Shaping a minibinder against a YCII-related domain-containing protein

The site on this YCII-related domain-containing protein poses a mixed chemical problem. A helix displays aromatic and aliphatic side chains, a neighboring strand offers bare backbone, and charged residues, mostly acidic, surround both. A binder has to cover the nonpolar surface while accommodating polar groups that would otherwise be in water.

The target sequence is: MTRYVFLMYDSEDWYNTADEHAIVDEFALHEQFMEAVRAAGADVVGGEALERSSAASTVRRGATGAGGSGSPEPLVTDGPFADTKEALGGFYVIDAPDLDVALRLARVCPAGTVEVRPVMQMPDDAG

The starting binder, a helical protein of 74 residues, is: MRKLTEEEFKKVGKEAREVYEEVVRAYFETKSEGKKEKFQRILNKILVYAFTRKLREDITLEELREEFKKVVGE

A model of the two together, with the target as the first chain:
């Protein structure tokens, strides 16, 4: 078993253009995803829905090295770090047998775009 | 080991779907942009509640239903 984060990206305009049927179906798509996870021998072990990207804040460290803002003081800006057409809207945390299974599940995960990222395993041996 | 947890999980999903559908109807009935935005947030909370399978200490389906009713009454 390896743990994956499914980072779920969507257009934030979806509610403005979706009809009632489409929004009701969102619940069913999540039900179908959960059944696919179970059928694949995987498990959903966490997840959250995030506020819209307009509620995000980005803080850069005040150092000039890697990861710094290029100034001696911290830089706080409104909005998300990534400025893309799709915004991070939520995530699932999934335990799956391997990456092939995780990618198969990502194909039916109800989001416009899903980034599958393995969680770093802790240095304890199974066993 | 009994399947009470599976039955509780299925019951939670059914009840959450019922609340979800009520909120969707209200979303399309209101002309208020402020109410629409609040309903969207409630819909997303219901999805998290229903599908993470975590015990939510900070929110319950009853609290989400009360939040919904408050918005309707605005």
């Amino acid at each position: 078993m390896t743990r994956y984060v499914f980072l779920m990206y969507d257009s934030e305009d979806w509610y403005n253009t979706a009809d009632e049927h489409a929004i009701v179906d969102e619940f069913a798509l999540h039900e179908q995803f959960m059944e696919a996870v179970r059928a694949a021998g995987a498990d959903v072990v966490g997840g959250e829905a995030l506020e819209r990207s307009s509620a995000a804040s980005t803080v850069r460290r005040g150092a000039t090295g890697a990861g710094g803002s290029g100034s001696p003081e911290p830089l706080v800006t409104d909005g998300p770090f990534a400025d893309t057409k799709e915004a991070l809207g939520g995530f699932y945390v999934i335990d799956a047998p391997d990456l092939d299974v995780a990618l198969r599940l990502a194909r039916v995960c109800p989001a416009g775009t899903v980034e599958v990222r393995p969680v770093m395993q802790m240095p304890d041996d199974a066993g | 080991m009994r399947k009470l947890t599976e039955e509780e999980f299925k019951k939670v999903g059914k009840e959450a779907r019922e609340v979800y559908e009520e909120v969707v109807r209200a979303y399309f009935e209101t002309k208020s942009e402020g109410k629409k935005e609040k309903f969207q947030r409630i819909l997303n909370k219901i999805l998290v509640y229903a599908f993470t399978r975590k015990l939510r200490e900070d929110i319950t389906l009853e609290e989400l239903r009360e939040e919904f009713k408050k918005v309707v009454g605005e």

All structures and binding effects here are computed, not measured, and may be mistaken. Each variant is made from the current lead, the best design so far, and is compared with it. Substitutions carry forward only when their variant becomes the lead.

The first substitution is I46F, in the binder's second helix, where Ile46 only grazes target Phe27. Computationally, the binder carrying I46F binds less favorably than the starting design, which remains the lead. The new ring finds no lasting target contact, and binder Arg56 loses its salt bridge to target Glu48, although other contacts form. The extra bulk probably shifts neighboring residues without adding useful packing of its own.

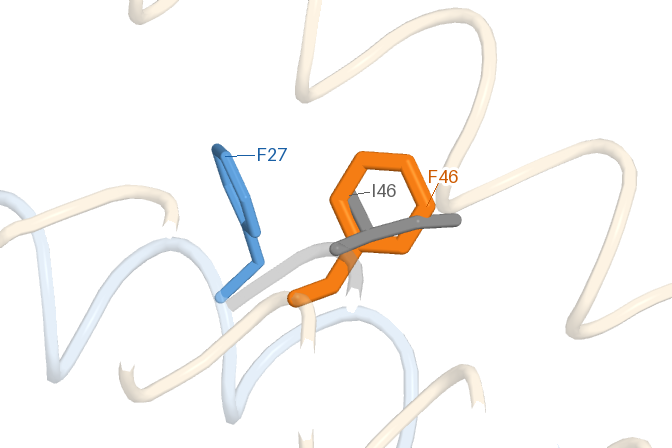
I46F is shown beside target Phe27, with the old side chain in gray, the new one in orange and the target in blue. Here and below, any dashes link polar atoms that lie close in one sampled model; the discussion ignores those that don't recur across predictions.

R53E reverses a charge in the binder's third helix, where Arg53 has no settled partner on the target. The substitution may leave the binder about as potent as the current lead, and it is not kept. Glu53 lies against target Met34 and pairs with target Arg38, but it also approaches target Asp43. Attraction and repulsion plausibly cancel.

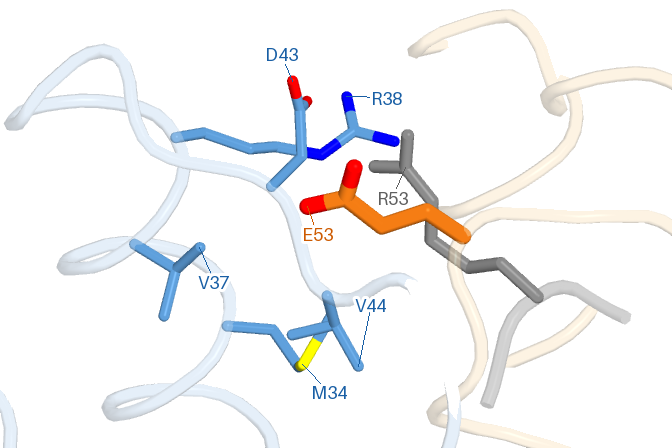
R53E is shown with target Met34, Arg38 and Asp43.

F51R replaces a ring in the second helix that rests against target Phe27, His30, Glu31 and Met34. Binding-wise, the F51R variant is predicted to be impaired. Arg51 hydrogen-bonds to target His30 and Tyr92 and still meets Met34, but it gives up Phe27 and Glu31. New polar bonds apparently cannot replace the fit of a nonpolar ring here.

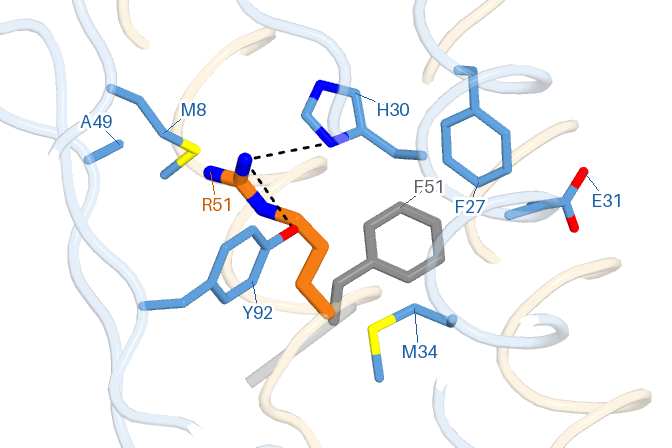
F51R is shown among target Phe27, His30, Glu31, Met34 and Tyr92.

K54E reverses a charge in the third helix, where Lys54 lightly brushes target Val45. Computationally, the binder carrying K54E binds more favorably, and it becomes the current lead. Glu54 itself only skims target Arg38, while binder Phe9 now packs against that arginine. A negative charge may suit the surroundings of Arg38 better than a positive one, though such light contact is a weak explanation.

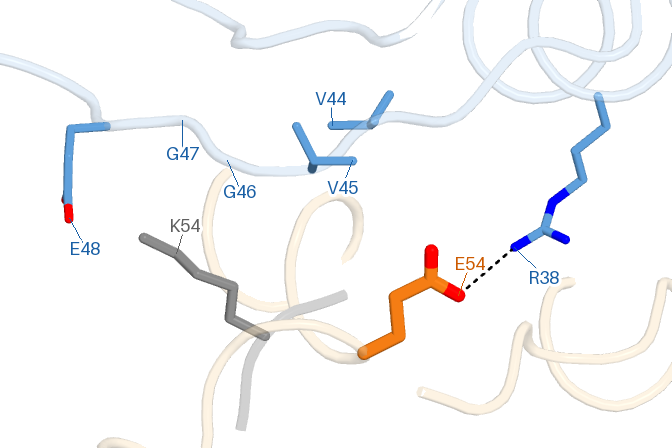
K54E is shown with target Arg38 and the stretch from Val44 to Glu48.

G13V adds a side chain in the first helix, where Gly13 is scarcely in contact with target Phe27 and Glu31. The resulting binder is expected to be about as potent as the current lead, so glycine stays. Valine does pack against both residues. Its modest preference for helices, or a tight fit, may offset that gain.

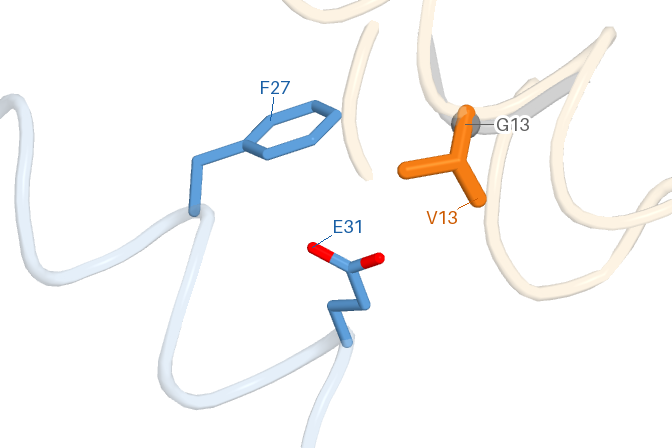
G13V is shown facing target Phe27 and Glu31.

The next variant combines Q40R, L55G and D58R. In the second helix, Gln40 touches target Tyr15 and hydrogen-bonds to target Arg52. In the third, Leu55 covers target Val45 and Gly46, while Asp58 has no regular target contact. Predicted binding is improved, and all three substitutions enter the current lead.

Binder Arg40 lies against target Tyr15 and the like-charged Arg52, binder Gly55 gives up the leucine's contacts, and binder Arg58 takes over from Arg56 as the salt-bridge partner of target Glu48. Elsewhere, binder Glu37 pairs with target Arg52, and binder Arg53 with target Asp43. Better charge matching and a more flexible backbone could both contribute, but no single substitution can be credited.

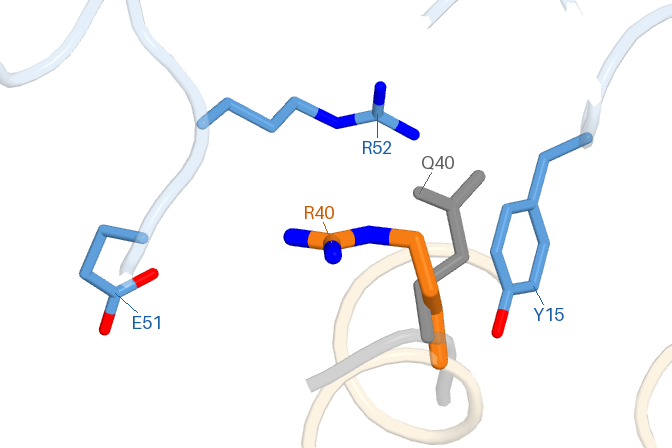
Q40R is shown with target Tyr15, Glu51 and Arg52.

L43Y enlarges a residue in the second helix that only just reaches target Tyr15 and Ile23. Computationally, the binder carrying L43Y binds more favorably and becomes the current lead. Tyr43 packs against target Ile23, and the surrounding interface adjusts: binder Arg40 pairs with target Glu51, binder Phe9 reaches target Glu35, and packing on target Tyr15 is lost. The longer side chain probably fills space that leucine leaves open.

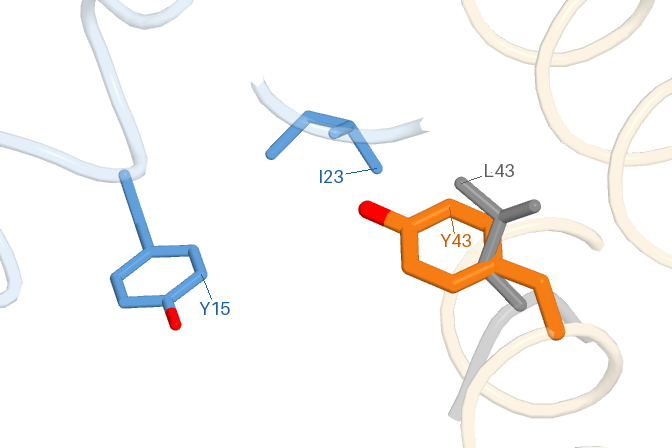
L43Y is shown beside target Tyr15 and Ile23.

T52M alters the loop between the second and third helices, where Thr52 now nestles against target Val44, Gly46 and Tyr92. T52M may render the binder less potent than the current lead. Methionine keeps target Tyr92 but moves along to Gly47 and Glu48, and binder Glu6 loses its salt bridge to target Arg38. A long side chain may prevent this loop from seating closely.

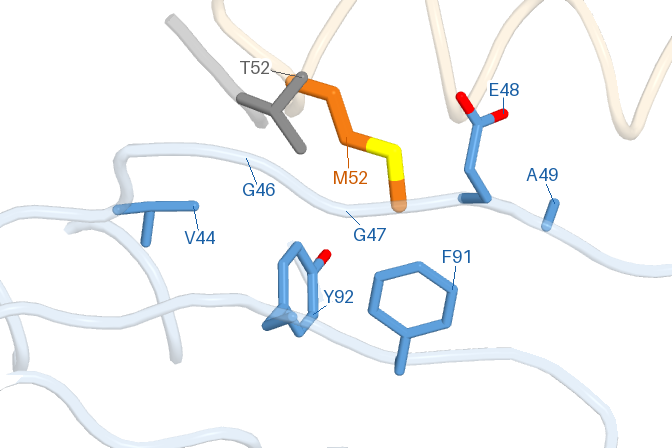
T52M is shown with target Val44, Gly46, Gly47, Glu48 and Tyr92.

E54Y changes a residue that, in the current lead, touches target Val45 and shares a backbone hydrogen bond with it. Binding-wise, the E54Y variant is modelled as impaired. Tyr54 lies against target Glu48 instead, the backbone bond disappears, and the binder's N-terminal segment loses contacts with target Arg38 and Asp43. The ring seems to displace the binder along the strand, which suggests how a side chain can control a bond made by the backbone.

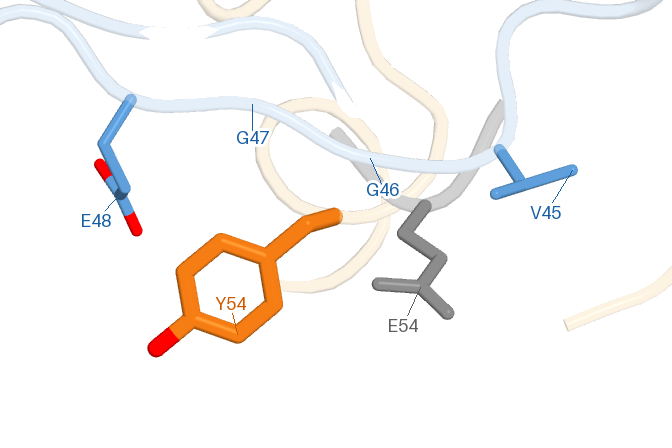
E54Y is shown along target Val45, Gly46, Gly47 and Glu48.

R53Y returns to a position whose surroundings have changed. Binder Arg53, though near target Arg3, now forms a salt bridge with target Asp43 and backbone hydrogen bonds with target Val44 and Val45. Computationally, the binder carrying R53Y binds less favorably than the current lead. Tyrosine holds none of these contacts, and their loss likely explains the result. The earlier tolerance of glutamate is consistent with this, since it comes from a design in which the arginine is not yet engaged.

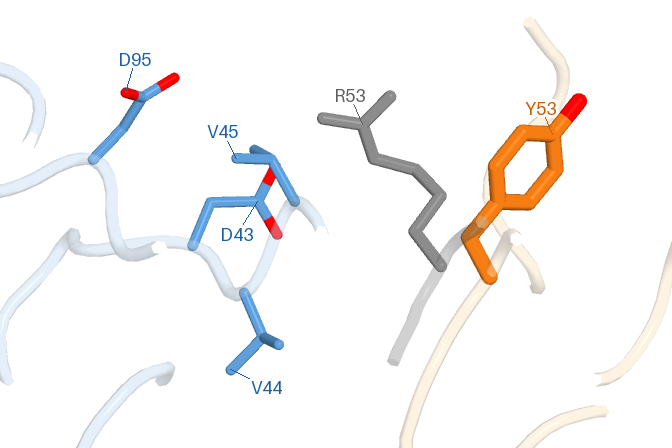
R53Y is shown with target Asp43, Val44 and Val45.

V48K introduces a positive charge in the second helix, where Val48 rests on target Glu48. V48K may render the binder far less potent than the current lead. Lys48 forms a salt bridge with that glutamate, but binder Leu47 loses target His30, and packing on target Glu35 and Glu51 also lapses. The ion pair probably cannot repay the cost of stripping water from a lysine and fitting it into a valine's space.

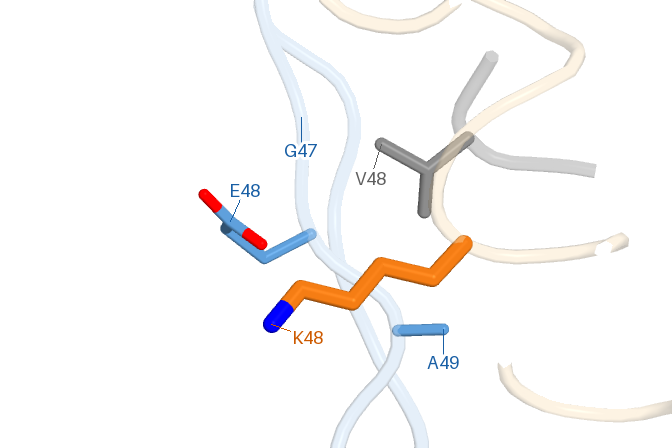
V48K is shown against target Gly47, Glu48 and Ala49.

R40H replaces the binder arginine that pairs with target Glu51 and lies against target Arg52. Predicted binding is essentially unchanged, so arginine stays. His40 still touches Arg52 but has neither the salt bridge nor the close approach of like charges. Losing an attraction together with a repulsion may leave the balance intact.

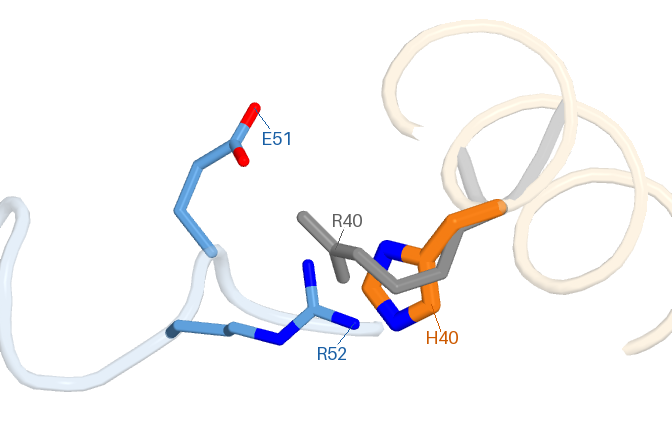
R40H is shown with target Glu51 and Arg52.

F28L shrinks a residue near the end of the first helix, where Phe28 spans target Ala18, Asp19, Glu20 and Ile23. Computationally, the binder carrying F28L binds less favorably than the current lead. Leucine reaches only target Glu20, and binder Tyr20 loses contact with target Val24. Nonpolar character alone appears insufficient where a broad ring can cover more surface.

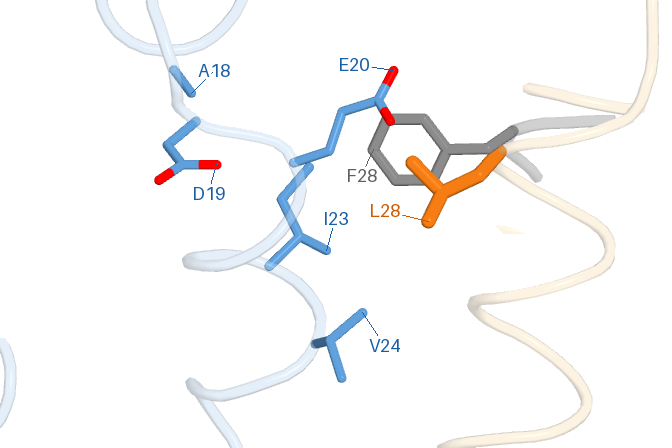
F28L is shown with target Ala18, Asp19, Glu20 and Ile23.

R40K keeps the positive charge of binder Arg40, the partner of target Glu51 and neighbor of target Arg52. It may leave the binder about as potent as the current lead, and it is not kept. Lys40 remains near the positive Arg52 without bridging to Glu51. The contacts do not explain why this costs so little, but together with the histidine result it suggests that this salt bridge matters little.

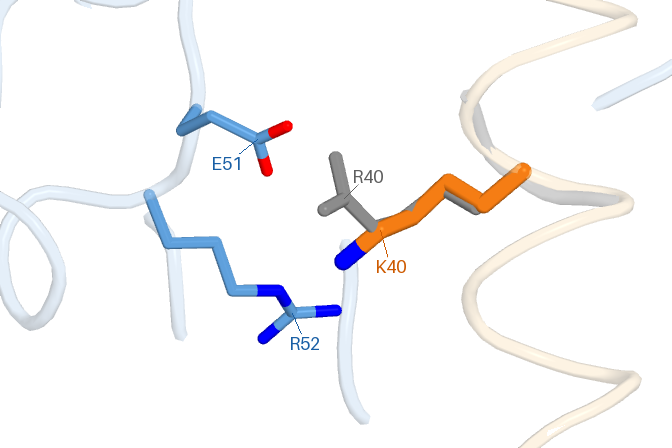
R40K is shown beside target Glu51 and Arg52.

Y20L changes a tyrosine in the first helix that lies across target Val24 and Phe27 and hydrogen-bonds to the backbone of target Ile23. Binding-wise, the Y20L variant is predicted to be severely impaired. Leucine retains both packing partners but loses the hydrogen bond. Binder Tyr43 bonds to that backbone instead, evidently without compensating. Position 20 probably benefits from both ring and hydroxyl, although this variant cannot separate their roles.

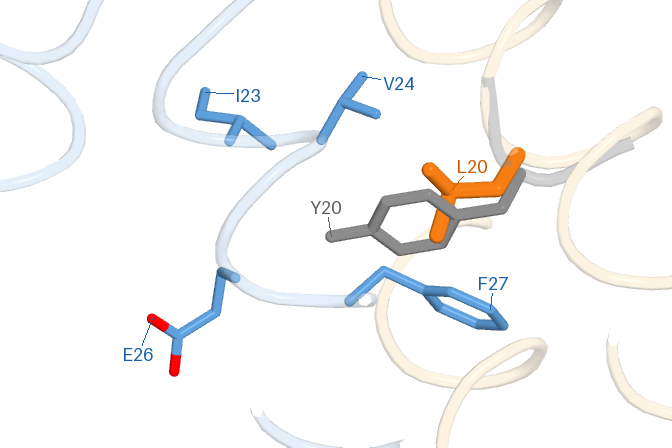
Y20L is shown with target Ile23, Val24 and Phe27.

V24I adds one carbon to the binder's Val24, which meets target Ile23 and Val24 from the first helix. Computationally, the binder carrying V24I binds less favorably than the current lead. Isoleucine touches the same residues, while binder Phe9 loses target Glu35 and binder Glu54 gains target Gly46. Crowding is possible, but the local contacts give no clear reason.

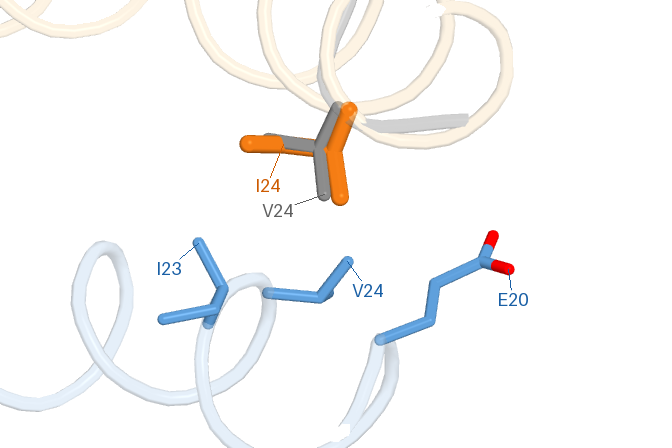
Binder V24I is shown with target Glu20, Ile23 and Val24.

Another variant combines F9S, E21M and E54V. In the first helix, Phe9 covers target Met34, Glu35 and Arg38, and Glu21 touches target Val24. Binder Glu54 holds the backbone of target Val45. Together, the substitutions may render the binder less potent than the current lead. Ser9 has no persistent contact, Met21 keeps the same partner, and Val54 hardly reaches target Val45. Losing the ring or the backbone bond could each be responsible, and their effects cannot be separated here.

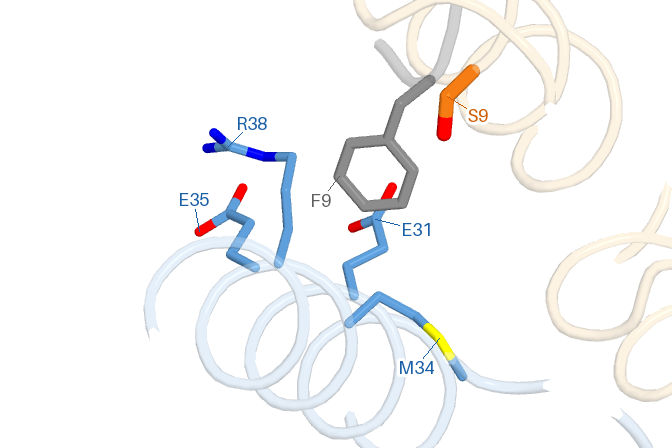
F9S is shown with target Glu31, Met34, Glu35 and Arg38.

F51Y adds a hydroxyl to the binder ring that sits among target Phe27, His30, Glu31, Met34 and Tyr92. Binding-wise, the F51Y variant is predicted to be greatly impaired. Tyr51 hydrogen-bonds to target Glu31 but leaves His30 and Tyr92, and binder Ala50 loses target Phe27. As with arginine at this position, satisfying a polar group seems to draw the side chain away from its best packing.

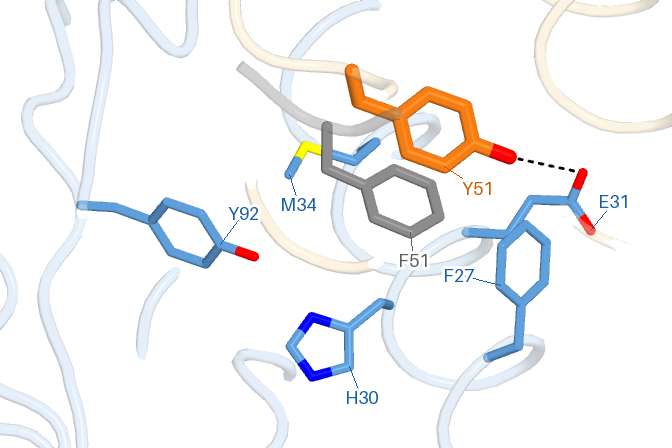
F51Y is shown among target Phe27, His30, Glu31, Met34 and Tyr92.

The best design overall carries Q40R, L43Y, K54E, L55G and D58R. It is predicted to bind far better than the starting design, and its interface is modelled with confidence.

Its sequence is: MRKLTEEEFKKVGKEAREVYEEVVRAYFETKSEGKKEKFRRIYNKILVYAFTREGRERITLEELREEFKKVVGE

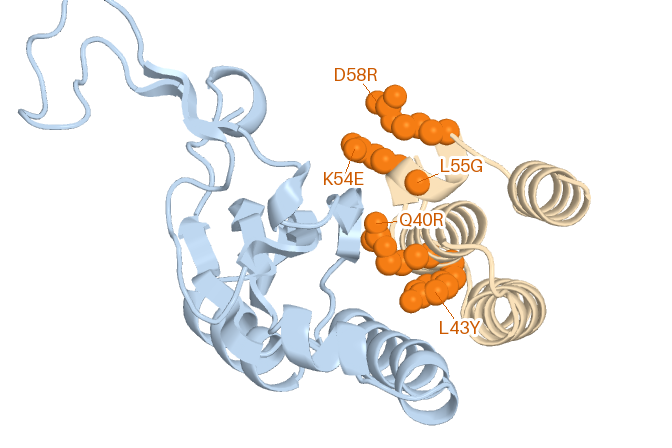
The final complex is shown with the target in pale blue, the binder in pale orange and the side chains that differ from the start as orange spheres.

The predictions favor a binder that covers the target's helix with aromatic rings. The strongest evidence is for phenylalanine at binder position 51, among target Phe27, His30, Met34 and Tyr92, and for tyrosine at 20, bonded to the backbone of target Ile23. Phenylalanine at 28 and tyrosine at 43 are each preferred to leucine. Phenylalanine at 9 may help too, though it is not tested alone.

Between the rings and along the target's strand, the predictions favor compact side chains, with valine at binder positions 24 and 48 and threonine at 52. They also favor binder Arg53 and Glu54, whose backbones bond to the strand around target Val45. Binder Arg40, Gly55 and Arg58 are supported only as a group, and position 40 accepts histidine or lysine about equally well. The changes to avoid, by these predictions, are polar groups at 51, bulky replacements at 52 through 54, lysine at 48, and more generally a new hydrogen bond or salt bridge that comes at the expense of close packing.